# Design review: a minibinder against a NifU C-terminal domain protein

The target is the bacterial NIF system FeS cluster assembly NifU C-terminal domain-containing protein.

Target sequence: MSDHENLLQRVEEALDTIRPYLLADAGNVSIIEITDEKVLKIKLLGSCESCPMSIMTLKAGIEQAVKKAVPEIISVEAINITPIDDPNAVLPETLR

Starting binder: SAAVAFFRRLLNRLRAMKGPPGYGLIAFTALFVDMLADEEKSPRIRRQLRDIARELRELRRAKANQ

The predicted pose of the binder on its target:
């Protein structure tokens, strides 16, 4: 098993801890890629028109779960969410 | 605290939604807020985060019983 295949498997296992919450809302998450810089790119499946605050909270929680389980991952990017232009949806920096 | 303010606003928005909110999303948010409280050093801010998580779980339960 290559180092890349090992990373993908470990990231999938971390995402599986979150999937029950997504599946409850008829959603899911898929891995797009892990870049050479160790950025995890994901796609959020299902309903994507949730409140921006809820979307940013979900992304932050996914990032926390992935980084805890797979410390090599430096950040998580969701490729299919609309850019946030609501200042009330911006997570406080202190949550990082 | 900025975190308390953010999640209080989120809770209020979820309460005001006309249709069924995402039950999974509410549950996940409550879990995330409790994890933030676990790491919070200020007893006052930690309590406020715990209150928000409890209110989220109550909201989820109330909506499920409609």
């Amino acid at each position: 098993m290559s180092d890349h295949e090992n990373l993908l498997q470990r990231v999938e296992e971390a995402l599986d801890t979150i999937r029950p919450y997504l599946l409850a809302d008829a959603g899911n998450v898929s891995i797009i890629e892990i870049t050479d810089e160790k950025v995890l790119k994901i796609k959020l499946l299902g309903s994507c028109e949730s409140c921006p605050m809820s979307i940013m909270t979900l992304k932050a929680g996914i990032e926390q779960a992935v980084k805890k389980a797979v410390p090599e991952i430096i950040s998580v990017e969701a490729i299919n969410i609309t850019p946030i232009d609501d200042p009330n949806a911006v997570l406080p920096e202190t949550l990082r | 605290s900025a975190a308390v303010a953010f999640f209080r606003r989120l809770l209020n928005r979820l309460r005001a939604m006309k249709g069924p909110p995402g039950y999974g999303l509410i549950a996940f948010t409550a879990l995330f807020v409790d994890m933030l409280a676990d790491e919070e050093k200020s007893p006052r801010i930690r309590r406020q985060l715990r209150d928000i998580a409890r209110e989220l779980r109550e909201l989820r339960r109330a909506k499920a019983n409609q």

All structures and outcomes here are computed, not measured, with each effect judged by comparing predicted interfaces.

## Contacts around target Met53 and Asp25

The first variant is R9F/L10R/A27V. In the starting binder, Arg9 hydrogen-bonds to the backbone of target Asn88, while Leu10 and Ala27 rest against target Met53 and Tyr21, respectively. This sequence is predicted to bind far more loosely than the start. No reliable pose emerges; a charge replacing the hydrophobic Leu10 is one possible cause.

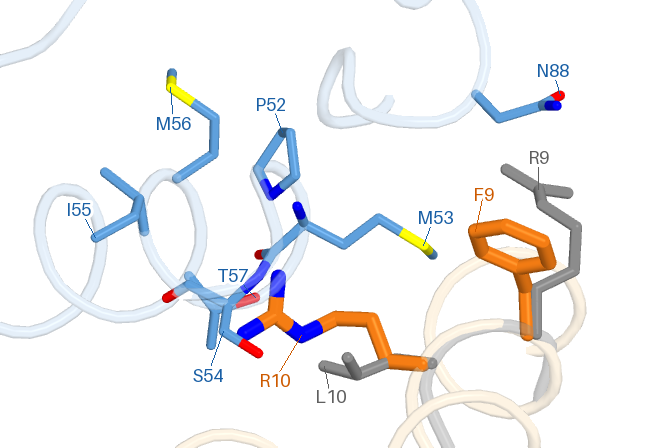
L10R and R9F laid onto the earlier pose near target Met53 and Asn88, with old side chains gray, new ones orange and target residues blue. The close-ups each come from a single predicted structure, whose polar contacts are dashed; some don't hold up in repeat predictions, and the text doesn't count them.

G24I alters a glycine early in binder helix 2 whose backbone hydrogen-bonds to target Asp25. In silico, affinity declines sharply relative to the running best. The binder cannot be placed with confidence, perhaps because a branched side chain obstructs this close approach.

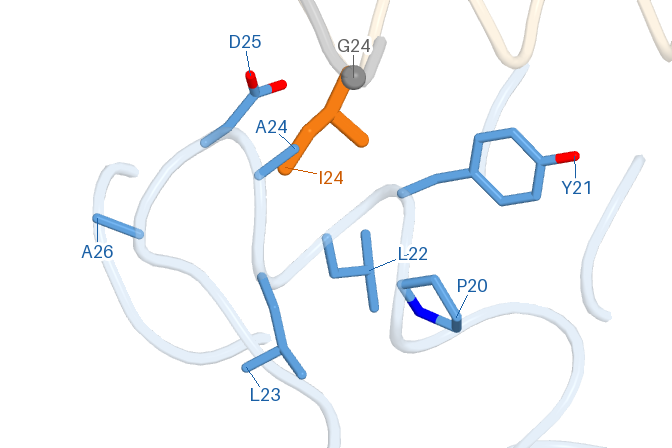
G24I laid onto the earlier pose beside target Tyr21, Ala24 and Asp25.

F7I/R9Q/L10P changes binder helix 1, where Phe7 touches target Thr57 and Leu95, Arg9 bonds to target Asn88, and Leu10 meets target Met53. The combination reduces predicted binding. Its pose is uncertain; proline may disrupt the helix, though its effect is not isolated.

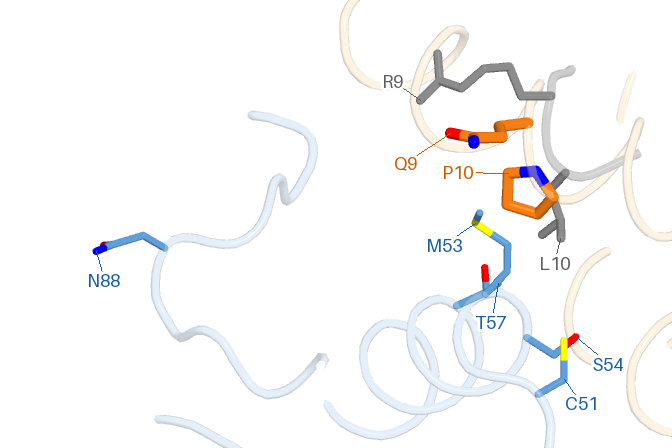
L10P and R9Q near target Met53, Thr57 and Asn88.

F6Y adds a hydroxyl to a helix 1 ring lying against target Met53, Ala89, Leu91 and Pro92. The sequence is predicted to bind more tightly and becomes the running best. Tyr6 keeps most of that packing, reaches target Leu95, and hydrogen-bonds to target Thr57 and the Met53 backbone. The gain probably comes from satisfying polar groups within a largely hydrophobic patch.

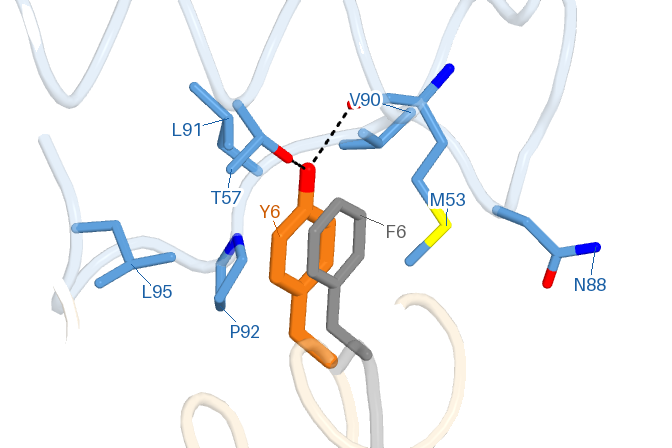
F6Y among target Met53, Thr57, Leu91, Pro92 and Leu95.

## The helix faces toward target Tyr21 and Leu95

Y23Q/F28I/M35L spans binder helix 2. Tyr23 bonds through its backbone to target Asp25, Phe28 sits among target Ile18, Tyr21, Leu58, Gly61 and Ile62, and Met35 touches target Gln64. Computed affinity falls far below the running best. Gln23 keeps the bond and Leu35 extends its contacts, but Ile28 loses target Ile18, Gly61 and Ile62, making an underfilled pocket a plausible cause.

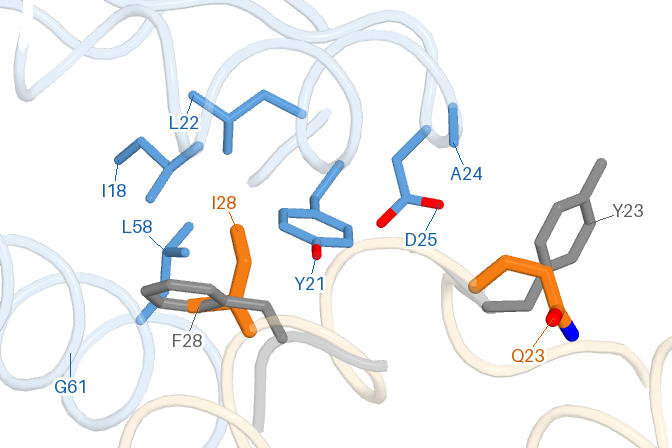
F28I and Y23Q with target Ile18, Tyr21, Asp25 and Leu58.

A27Y enlarges the binder alanine facing target Tyr21. In this binder, it greatly reduces modelled binding. The new ring still meets Tyr21, but the pose shifts and binder Tyr6 loses its hydrogen bonds. The added bulk seems to push the binder out of register.

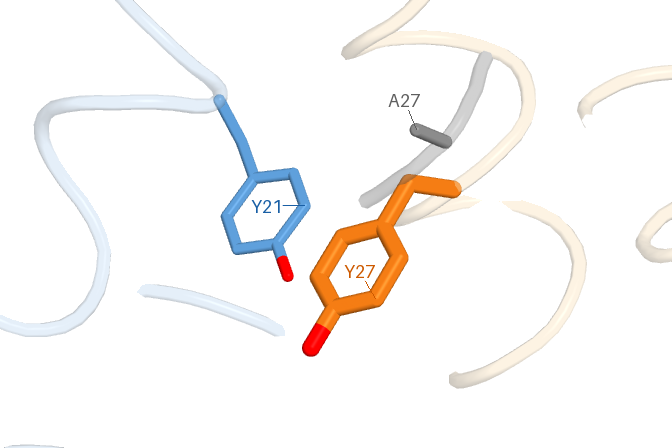
A27Y beside target Tyr21.

F7S removes the helix 1 ring that touches target Leu95. This sequence is expected to bind much more loosely. Ser7 makes no lasting contact, and its neighbor Tyr6 loses its bonds to target Met53 and Thr57, suggesting that Phe7 helps position it.

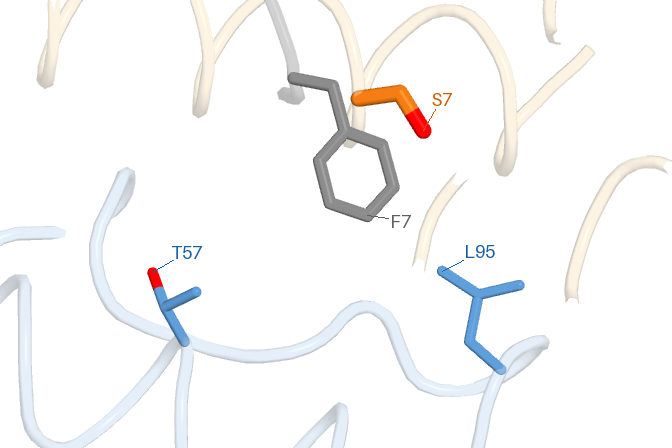
F7S with target Thr57 and Leu95.

F28V shrinks the binder side chain in the pocket between target Ile18, Tyr21, Leu58, Gly61 and Ile62. In silico, affinity drops steeply from the running best. Val28 no longer reaches target Tyr21 or Ile62 and is probably too short to fill the space.

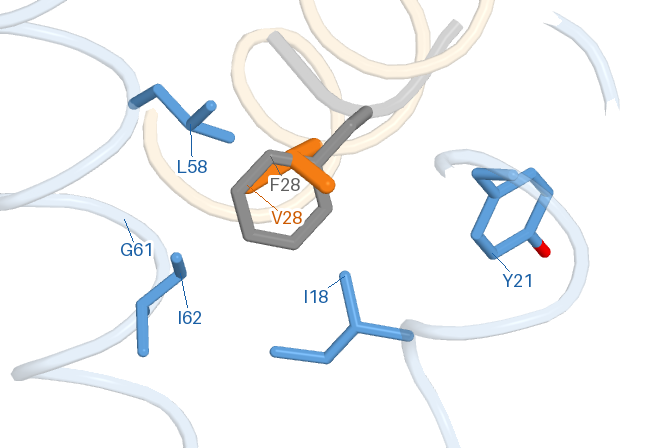
F28V among target Ile18, Tyr21, Leu58, Gly61 and Ile62.

Y6I/P20H/F28I replaces the binder tyrosine bonded to target Met53 and Thr57, a loop proline with no persistent contact, and the pocket phenylalanine. Together they severely reduce predicted binding. No dependable pose remains, plausibly because both helices lose an aromatic anchor.

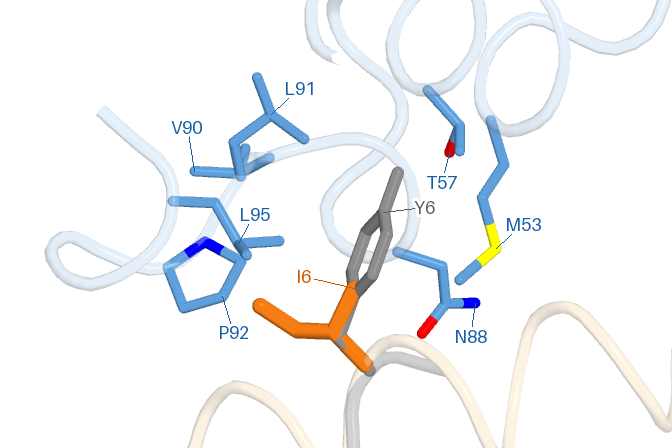
Y6I laid onto the earlier pose near target Met53, Thr57 and Pro92.

## Helix 2 along target Asp25 and Tyr21

Y23V changes a binder residue whose contact is a backbone hydrogen bond to target Asp25. The sequence is predicted to bind more tightly and becomes the running best, retaining F6Y. Val23 keeps the bond, while binder Arg9 loses a contact with target Met53. These contacts do not explain the gain.

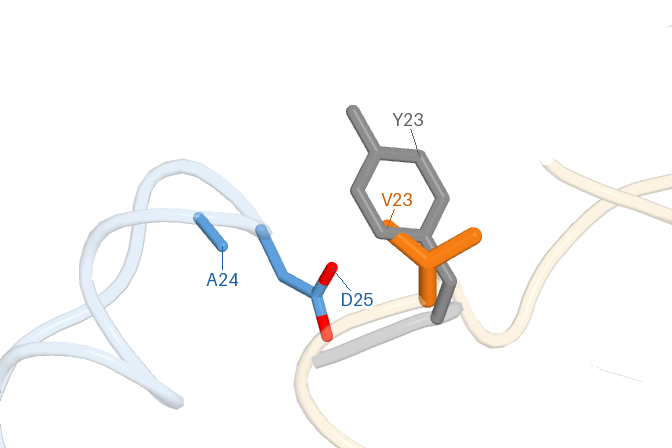
Y23V beside target Ala24 and Asp25.

A27G removes the binder methyl group resting on target Tyr21. Computed affinity is on par with the running best, which keeps Ala27. Gly27 only grazes Tyr21, and binder Met35 gains target Ala65. Given the tyrosine result, small size appears to matter more here than the contact itself.

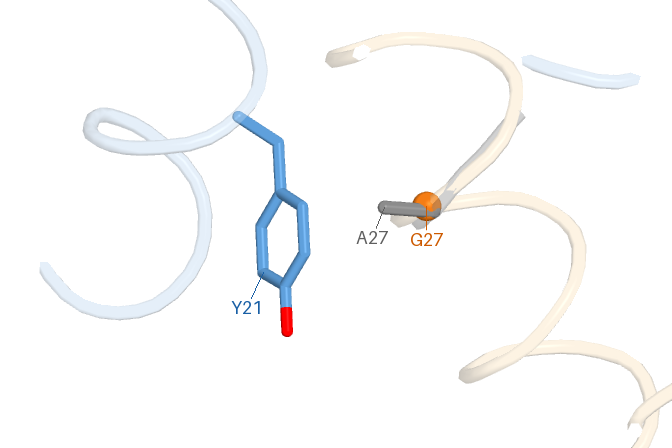
A27G beside target Tyr21.

F28W enlarges the binder ring held by target Ile18, Tyr21, Leu58, Gly61 and Ile62. It strongly reduces modelled binding. Trp28 keeps most partners but trades target Ile62 for Ala65. Since valine also fares poorly, the pocket seems matched to phenylalanine in size and shape.

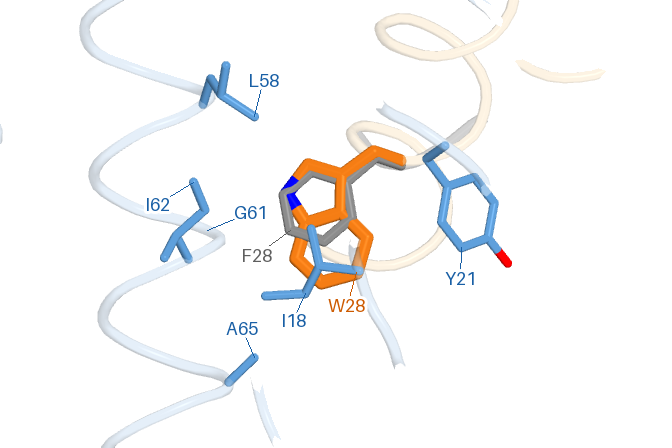
F28W among target Ile18, Tyr21, Leu58, Ile62 and Ala65.

## The surface around target Ser54 and Asp25

A2K/L10F/V23L alters binder Ala2, which brushes target Pro92; Leu10, against target Met53 and Thr57; and Val23, backbone-bonded to target Asp25. This sequence is predicted to bind more tightly, and all three substitutions enter the running best. Phe10 adds target Ser54, while Lys2 and Leu23 keep their predecessors' contacts. Broader packing by the ring may outweigh contacts lost at binder Leu25 and Phe32, but no variant isolates it.

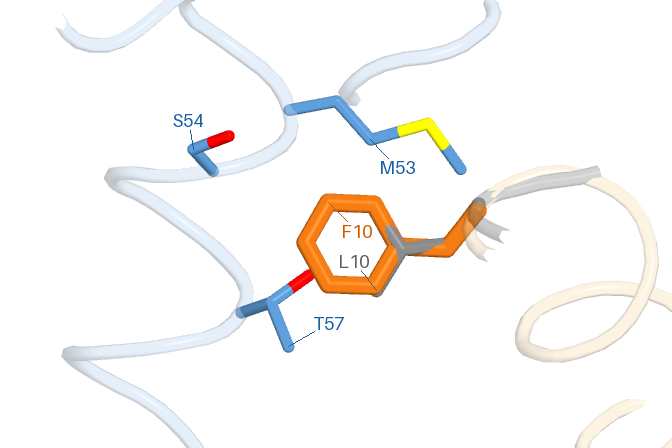
L10F against target Met53, Ser54 and Thr57.

G24R puts a long, charged side chain on the binder glycine bonded to target Asp25. In silico, affinity declines greatly relative to the running best. Arg24 adds hydrogen bonds to the backbones of target Pro20 and Leu23, but binder Leu25 loses its backbone bond to Asp25. As with isoleucine, a side chain here likely disturbs the close backbone fit.

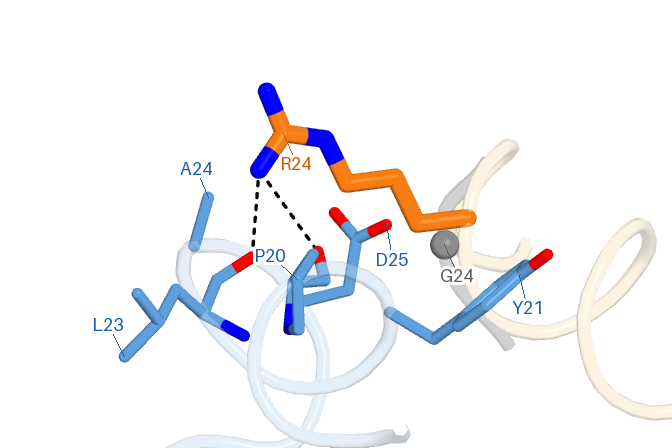
G24R with target Pro20, Tyr21, Leu23 and Asp25.

F10N/G22P/L25S changes binder Phe10, covering target Met53, Ser54 and Thr57; loop Gly22, skimming target Asp25; and Leu25, which bonds to Asp25 and touches Ser54. The set sharply reduces predicted binding. Asn10 retains only Met53, Pro22 and Ser25 meet target Pro52, and binder Leu23 loses its Asp25 bond. Lost hydrophobic cover and a stiffer loop could both contribute.

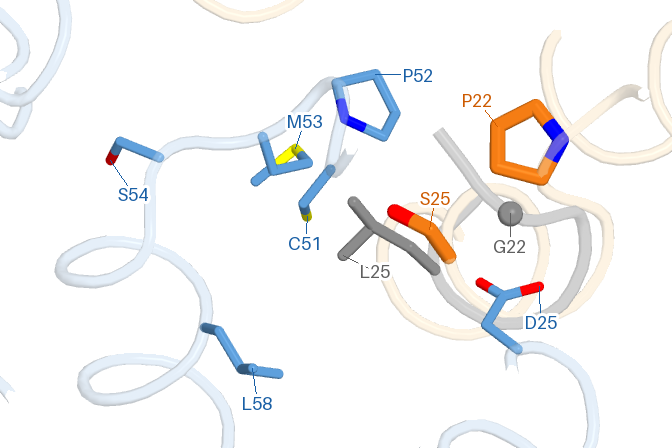
L25S and G22P near target Asp25, Pro52 and Ser54.

G22R/G24H/L25Y replaces both binder glycines near target Asp25 and the leucine against target Ser54. The sequence is expected to bind far more loosely. It has no trustworthy pose, possibly because large side chains crowd the start of helix 2.

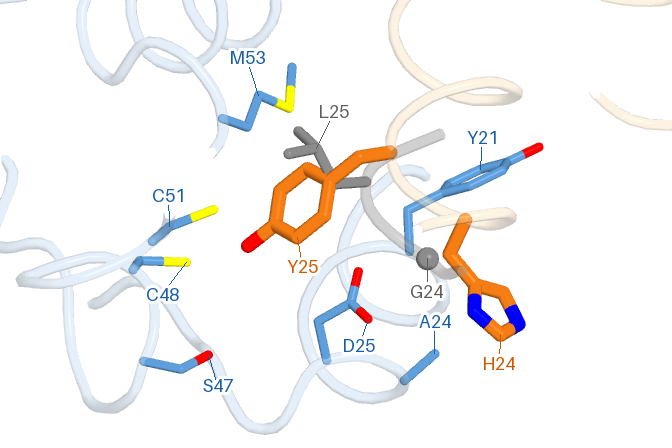
L25Y and G24H near target Tyr21, Asp25 and Met53.

A3T/L25M/L31I changes binder Ala3, in faint contact with target Thr94; Leu25, at target Asp25 and Ser54; and Leu31, against target Tyr21. Computed affinity declines relative to the running best. Thr3 and Ile31 keep the same partners, and Met25 adds target Thr57 and Leu58, so the contacts leave the decline unexplained.

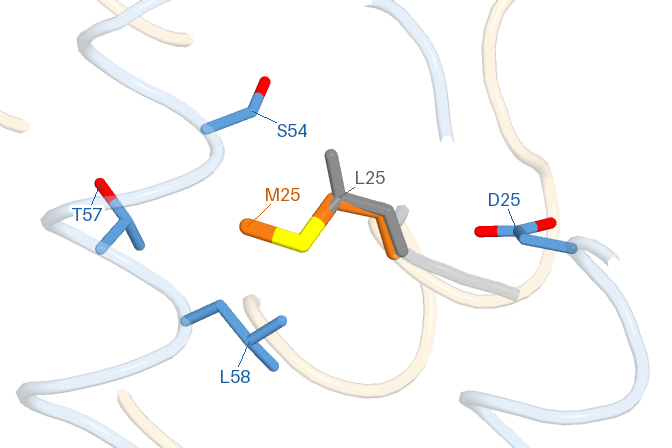
L25M with target Asp25, Ser54, Thr57 and Leu58.

## The aromatic contacts of both helices

Y6Q/F10R/F28V replaces binder Tyr6 and Phe10, which both meet target Met53 and Thr57, and Phe28, in the pocket beside target Leu58. This greatly reduces modelled binding. The complex has no well-defined arrangement, consistent with losing aromatic packing on both helices, although the individual effects cannot be separated.

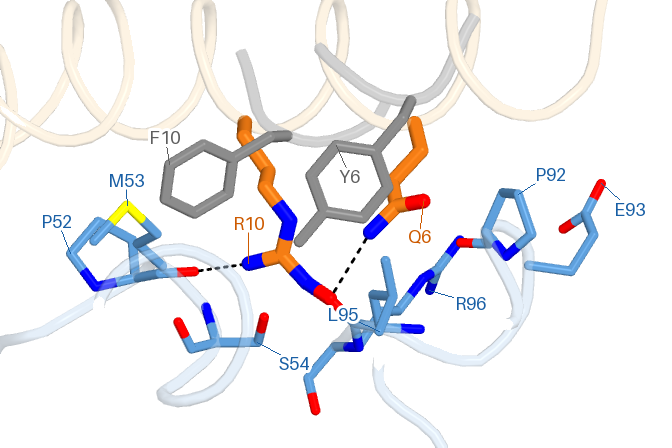
Y6Q and F10R near target Met53, Ser54, Pro92 and Leu95.

## The whole interface

The overall best design carries A2K/F6Y/L10F/Y23L relative to the start. It is predicted to bind far better, with a confidently modelled interface.

Final binder: SKAVAYFRRFLNRLRAMKGPPGLGLIAFTALFVDMLADEEKSPRIRRQLRDIARELRELRRAKANQ

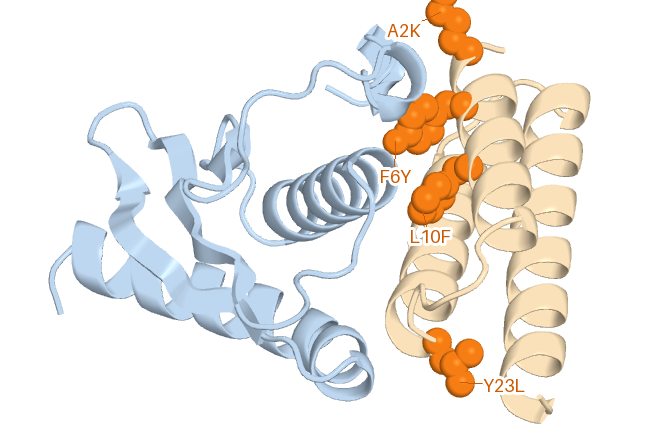
The final complex, with the target pale blue, the binder pale orange and side chains that differ from the start as orange spheres.

On binder helix 1, the predictions favor aromatic residues. Position 6 prefers tyrosine, whose ring lies among target Met53, Leu91, Pro92 and Leu95 while its hydroxyl bonds to target Thr57. Binder Phe7 covers target Leu95 and appears to support that arrangement. Binder Phe10 suits the surface at target Met53, Ser54 and Thr57, though its evidence comes from combined substitutions. Binder Arg13, never varied, forms a salt bridge with target Asp86 in the final model.

On helix 2, the predictions favor phenylalanine at 28 for the pocket lined by target Ile18, Tyr21, Leu58, Gly61 and Ile62, and alanine or glycine at 27. They also favor keeping the backbone of binder residues 23 to 25 bonded to target Asp25, with valine or leucine at 23, glycine at 24 and, less certainly, leucine at 25.

The predictions disfavor bulk at binder positions 24 and 27, a smaller or larger residue at 28, and serine at 7. Polar residues or proline at 10 also look unfavorable, although they appear only in combinations. Extra contacts alone do not ensure better predicted binding, particularly when the Tyr6 or Asp25 hydrogen bonds are lost in exchange.